User: The target is the histone family nucleoid-structuring protein H-NS from Thauera, and the binder is a nanobody, numbered sequentially.

Target: MTTYAELQQKIAELQSQAEELRKRELAEIIADVKQKIAAYGLSAADLGLQAGRESTAAPQKTKTALKAKYRDPATGETWVGRGATPKWMRAYLEAGRNKDEFLI

Starting binder: QVQLQESGGGLVQAGGSLRLSCKASGIFFSRHEMTWYRQAPGKERELVALITDEGRPGTVDSVKGRFTISRDNVQNTVYLEMNNLKPEDTAVYYCNASSRRLFPSYWGQGTQVTVSS

A model of the two together, with the target as the first chain:
Amino acid sequence: MTTYAELQQKIAELQSQAEELRKRELAEIIADVKQKIAAYGLSAADLGLQAGRESTAAPQKTKTALKAKYRDPATGETWVGRGATPKWMRAYLEAGRNKDEFLI
Amino acid sequence: QVQLQESGGGLVQAGGSLRLSCKASGIFFSRHEMTWYRQAPGKERELVALITDEGRPGTVDSVKGRFTISRDNVQNTVYLEMNNLKPEDTAVYYCNASSRRLFPSYWGQGTQVTVSS
């Protein structure tokens, strides 16, 4: 028989788990963003961190690099959205998912 | 600490059935998509079945009609019912818990399924 006190303890545990996950998510997202900024030579203007909402046309000084568009949430594998559909994306499509669900 | 523990694997003859279970702890289970993967020797790990946090199941074409995925959010467990098993289904089966916005996901240790002809 579940008591009120037991439910309150479960709520506290879930809140603690959620906070730990939030902190880890944020750290991982930040690390991923930093890696992509370095890999693709992104500037603050490319990210829209300056005045104006219109797309920035600021040229990149380095080579044009393909940007990942989709990510497999289970493995972290990515796809730029061009060329042959990767096996991981095809598996999701076969299982009834839409590729828009995996947009970064 | 997050743990995913698979069970229910074993040796079965072709045409037989097995039911795999994956019990999760340390996660907000009802907010996670649960996925079964398998990896045969010398092959890449492949997706087999998934069930969304909202309970929508899906399977890849190679197992469609034979495998059924379900979840019990009270017991924090996902199931894979495998019917009409074939030797090509022989693999280690892994469960995975992912969130729509969280990365990395969580993996179990795997359970061996062996289907003899």
């Amino acid at each position: 028989m579940t008591t009120y006190a037991e439910l309150q303890q479960k709520i506290a545990e879930l809140q603690s788990q959620a906070e730990e996950l939030r902190k880890r998510e944020l750290a991982e997202i930040i690390a991923d963003v930093k890696q992509k900024i370095a890999a693709y030579g992104l500037s603050a203007a490319d990210l829209g961190l300056q005045a104006g909402r219109e797309s920035t046309a600021a040229p990149q000084k380095t080579k044009t690099a393909l940007k990942a568009k989709y990510r497999d949430p289970a493995t972290g594998e990515t796809w730029v959205g061009r060329g042959a559909t990767p096996k991981w994306m095809r598996a999701y499509l076969e299982a009834g998912r839409n590729k828009d669900e995996f947009l970064i | 600490q997050v743990q995913l523990q698979e069970s229910g694997g074993g040796l079965v003859q072709a045409g037989g059935s097995l039911r795999l279970s994956c019990k999760a702890s340390g996660i907000f289970f009802s907010r996670h998509e649960m996925t079964w993967y398998r990896q045969a020797p010398g092959k890449e790990r492949e997706l087999v079945a998934l069930i969304t946090d909202e309970g929508r199941p899906g399977t890849v074409d190679s197992v469609k009609g034979r495998f059924t995925i379900s979840r019990d959010n009270v017991q924090n467990t996902v199931y894979l019912e495998m019917n009409n098993l074939k030797p090509e289904d022989t693999a280690v089966y892994y469960c995975n818990a992912s969130s729509r916005r969280l990365f990395p996901s969580y993996w179990g240790q795997g359970t061996q399924v062996t289907v003899s002809s």

Expert: All structures here are computer models, and the effects on binding are predicted from them rather than measured.

User: The first step changes the binder's G to F at position 26 in CDR1 and N to H at position 96 in CDR3. What happens?

Expert: G26 has no stable contact, while N96 rests against target A74. Predicted binding is reduced, so the starting design remains the parent sequence. The variant cannot be placed reliably. Histidine may crowd A74, but neither change is tested alone.

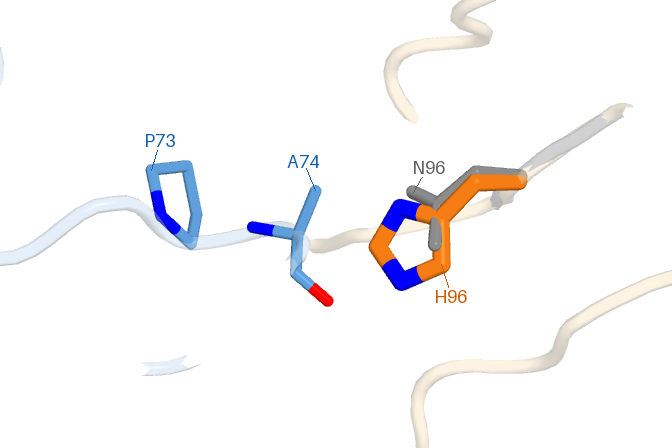
N to H at position 96 is shown by target P73 and A74, with the old side chain gray, the new one orange and target residues blue. Throughout, dashed lines are the polar contacts of just the one model drawn; the discussion ignores those that don't recur across predictions.

User: What about F to I at position 28 and S to N at position 99?

Expert: F28 in CDR1 has no regular partner, and S99 in CDR3 grazes target P73. The pair is predicted to be neutral. The binder shifts, I28 brushes target L21 and N99 holds no contact, apparently trading one marginal touch for another.

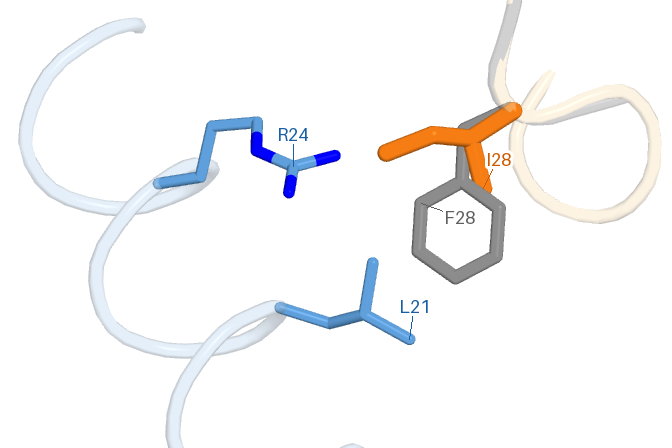
F to I at position 28 is shown with target L21 and R24.

User: And R to I at position 31 with E to R at position 54?

Expert: These residues, in CDR1 and CDR2, make no lasting contact. Predicted binding is unchanged. The pose moves, but neither replacement engages the target, which may be why their charges matter little.

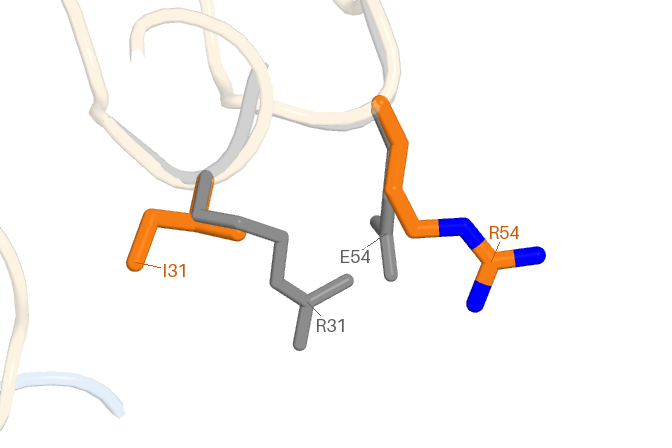
R to I at position 31 and E to R at position 54 appear with no target residue nearby.

User: What does R to Y at position 101 do?

Expert: R101 in CDR3 has no consistent partner. The variant comes out level in the prediction. Although the binder repositions, the aromatic ring finds no steady surface to lie against.

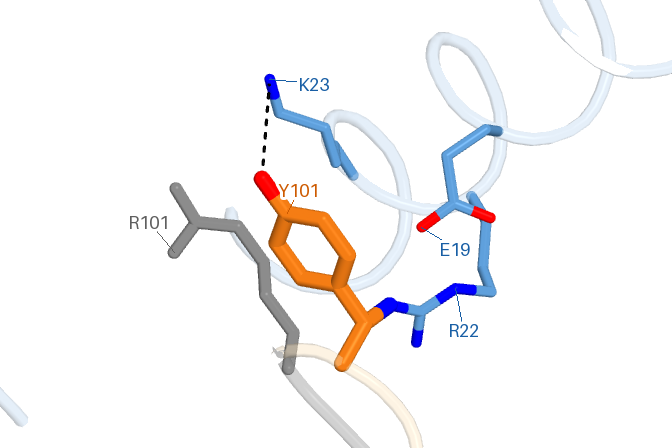
R to Y at position 101 is shown with target E19, R22 and K23.

User: How about S to T at position 98 and S to A at position 105?

Expert: In CDR3, S98 lies against target P73, while S105 touches target A74 and hydrogen-bonds to its backbone. Predicted binding is unchanged. In a shifted pose, T98 meets both P73 and A74, A105 touches A74 without the hydrogen bond, and binder F103 leaves target G76. Threonine's extra packing may offset the losses.

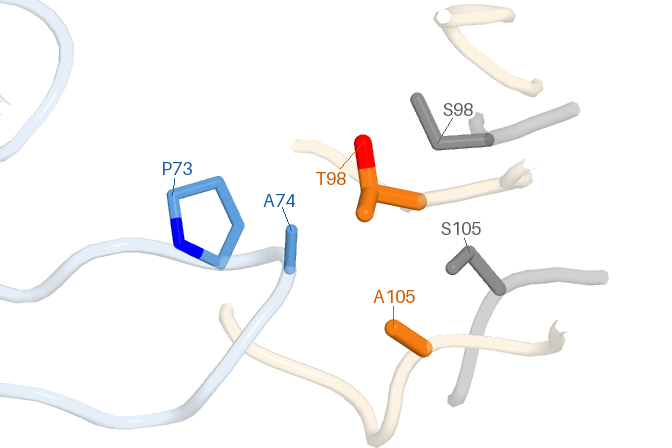
S to T at position 98 and S to A at position 105 appear beside target P73 and A74.

User: What follows from G to D at position 26 and F to E at position 103?

Expert: G26 lacks a partner, whereas F103 in CDR3 covers target T75 and G76. The predicted effect is neutral. Neither acidic residue engages the target, suggesting that the ring's contacts are dispensable here.

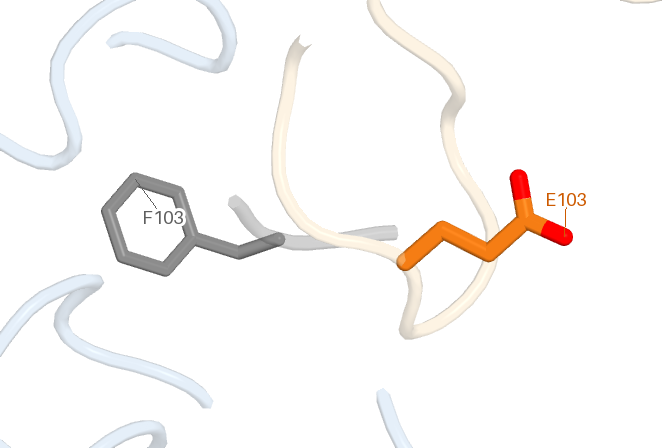
F to E at position 103 appears with no target residue nearby.

User: And G to V at position 26 with P to V at position 104?

Expert: Neither G26 nor CDR3's P104 holds a contact. The prediction puts this variant level with the parent sequence. As the pose shifts, V104 skims target P73, and binder R100 and W107 hydrogen-bond to the backbones of target L103 and A74, respectively. Binder F103 loses target G76, so gains and losses may cancel.

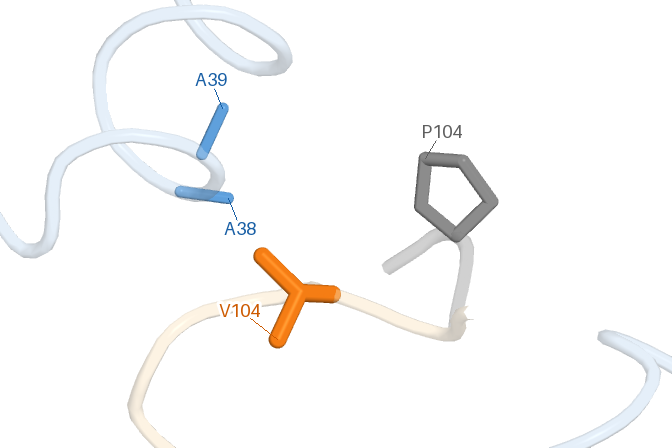
P to V at position 104 is shown with target A38 and A39.

User: What about G to A at position 26 alone?

Expert: The glycine has no contact to lose, and predicted binding is unchanged. Alanine finds no partner either. Binder R100 gains a hydrogen bond to the backbone of target L103, with no evident benefit.

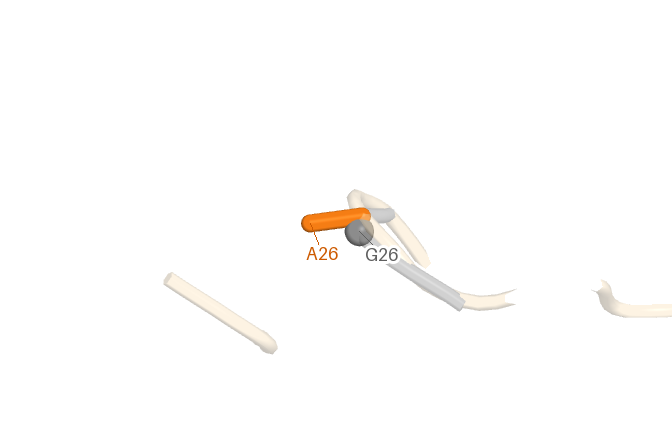
G to A at position 26 appears with no target residue nearby.

User: How does S to G at position 98 fare?

Expert: S98 sits against target P73. The change is predicted to be deleterious, and no dependable pose emerges. Glycine removes the side chain and loosens the backbone, either of which could unsettle this contact.

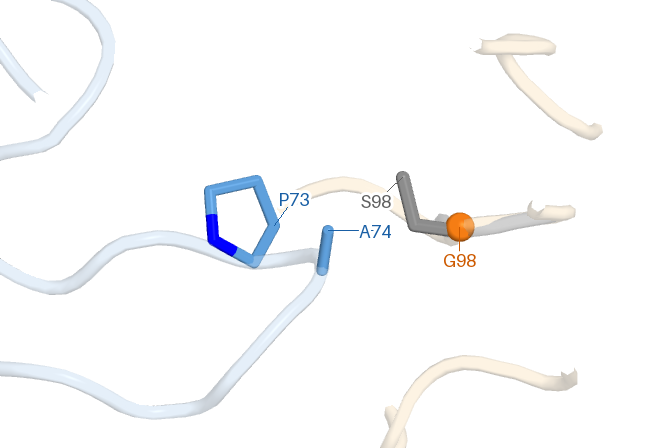
S to G at position 98 is shown with target P73 and A74.

User: What of E to D at position 33 and R to W at position 101?

Expert: E33 in CDR1 forms a salt bridge with target R97, and R101 is unengaged. Together the changes are predicted to be neutral. The pose shifts, but the shorter acid keeps the bridge and tryptophan gains no stable contact, which likely explains the tie.

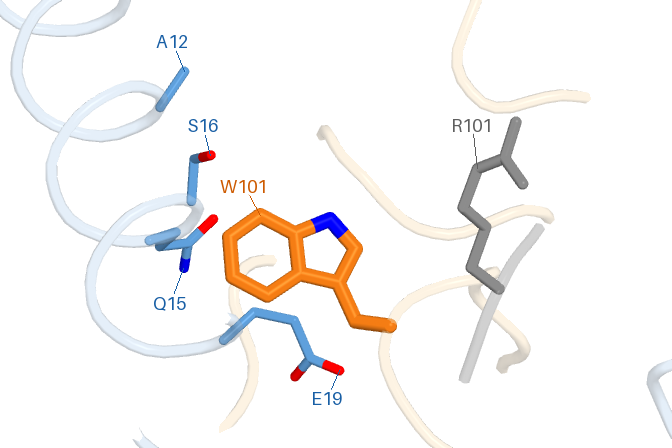
R to W at position 101 is shown with target A12, Q15, S16 and E19.

User: And E to M at position 33 with S to N at position 99?

Expert: E33 pairs with target R97, and S99 lightly touches target P73. Predicted binding is greatly improved, and this becomes the parent sequence. M33 gives up the salt bridge and settles against target Y92, while N99 has no regular partner. A flexible nonpolar side chain plausibly suits that aromatic surface better than an acid. Methionine is the likelier contributor, since N99 also appears in an earlier neutral pair, but no step isolates it.

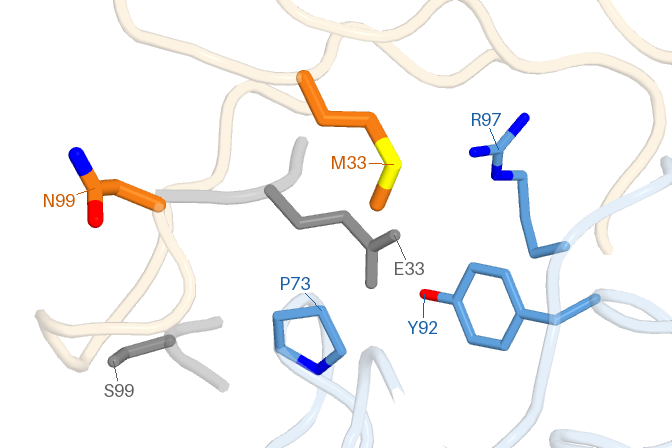
E to M at position 33 and S to N at position 99 appear with target P73, Y92 and R97.

User: What does E to R at position 54 do now?

Expert: E54 still lacks a target partner. The predicted effect is neutral, so the change is not kept. Arginine also stays unengaged, so the charge reversal probably goes unfelt.

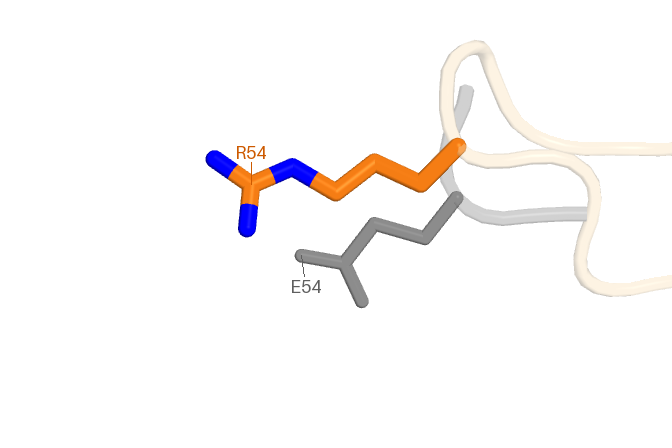
E to R at position 54 appears with no target residue nearby.

User: How about F to S at position 28 and S to G at position 98?

Expert: In this parent sequence, F28 contacts target Q8 and S98 contacts target P73. The variant comes out far behind in the prediction and has no trustworthy pose. G98 is a likely cause, given its earlier result, though losing the aromatic ring may add to the cost.

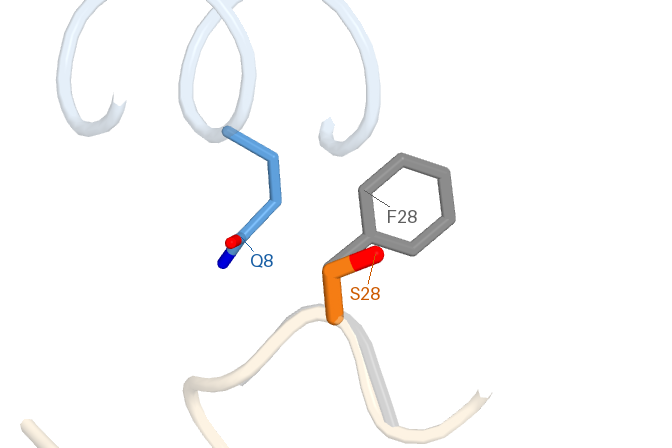
F to S at position 28 is shown with target Q8.

User: What about R to Y at position 101 in this background?

Expert: R101 only grazes target E19. Predicted binding is improved, making this the new parent sequence. The binder shifts, and Y101 lies against A31, K34 and Q35 on a target helix. Binder R31 gains a salt bridge to target D32, though it also nears the like-charged K36, and binder R100 hydrogen-bonds to the backbone of target L103. The ring probably suits the helix's nonpolar side-chain atoms. Since the same change is neutral in the starting design, its benefit appears to depend on M33, N99 or both.

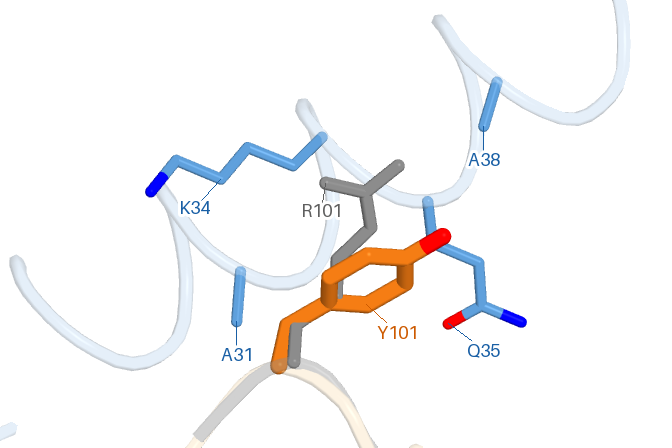
R to Y at position 101 is shown with target A31, K34, Q35 and A38.

User: And G to E at position 58?

Expert: G58 in CDR2 just reaches target A95. The predicted effect is strongly negative, and the change is dropped. Without a reliable pose the reason is uncertain, but glutamate could crowd A95, repel target E94 or strain a backbone shape that favors glycine.

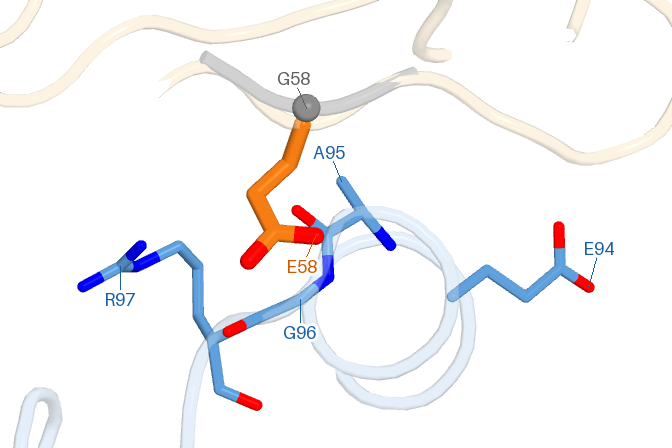
G to E at position 58 is shown with target E94, A95, G96 and R97.

User: What happens with Y to R at position 101 and L to P at position 102?

Expert: Y101 contacts target A31, K34 and Q35, and its CDR3 neighbor L102 contacts target A27, E28 and A31. The pair comes out behind in the prediction and is not kept. In the altered pose, R101 has no stable partner and P102 meets target R71. Binder R31 leaves target D32 and K36, and binder R100 loses its bond to target L103. Lost helix packing is a plausible cause, though the two changes cannot be separated.

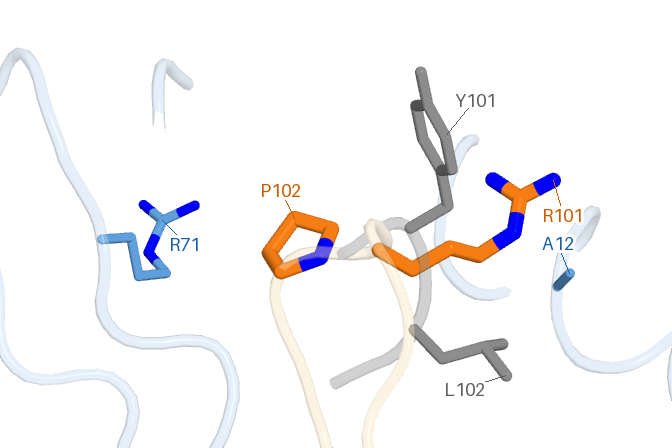
Y to R at position 101 and L to P at position 102 appear with target A12 and R71.

User: Which design is best overall?

Expert: It carries E to M at position 33, S to N at position 99 and R to Y at position 101. It comes out far ahead of the start in the prediction, with moderate confidence in its modelled interface.

Best design: QVQLQESGGGLVQAGGSLRLSCKASGIFFSRHMMTWYRQAPGKERELVALITDEGRPGTVDSVKGRFTISRDNVQNTVYLEMNNLKPEDTAVYYCNASNRYLFPSYWGQGTQVTVSS

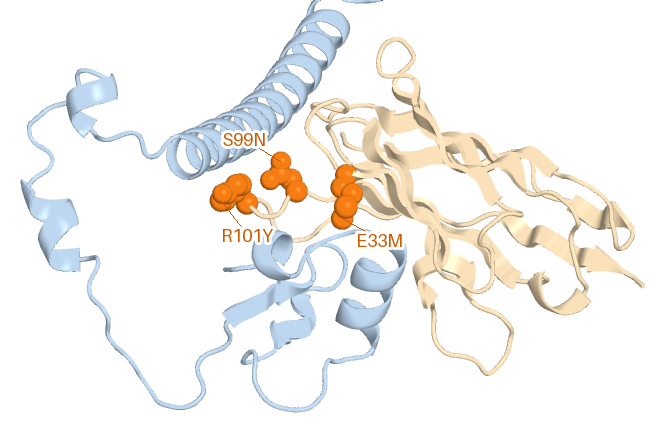
The whole final complex shows the target in pale blue and the binder in pale orange, with changed side chains as orange spheres.

User: What does this target want from a binder?

Expert: The predictions favor covering three patches. Around target A91, Y92 and A95, they favor nonpolar side chains: binder M33, alongside L47, L50 and V60, which no step varies. At the target's P73 and A74 loop, they favor compact residues, N96 and serine or threonine at binder position 98, with Y37, S105 and W107 also in contact. Along the target helix from A27 to Q35, they favor aromatic Y101 and nonpolar L102 once M33 and N99 are present, with binder R31 pairing with target D32.

They argue against glycine at binder position 98 and glutamate at 58 and, less certainly because the changes are paired, against histidine at 96 or replacing Y101 and L102 with arginine and proline. Changing a charge that stays out of contact, as at position 54, brings no predicted gain.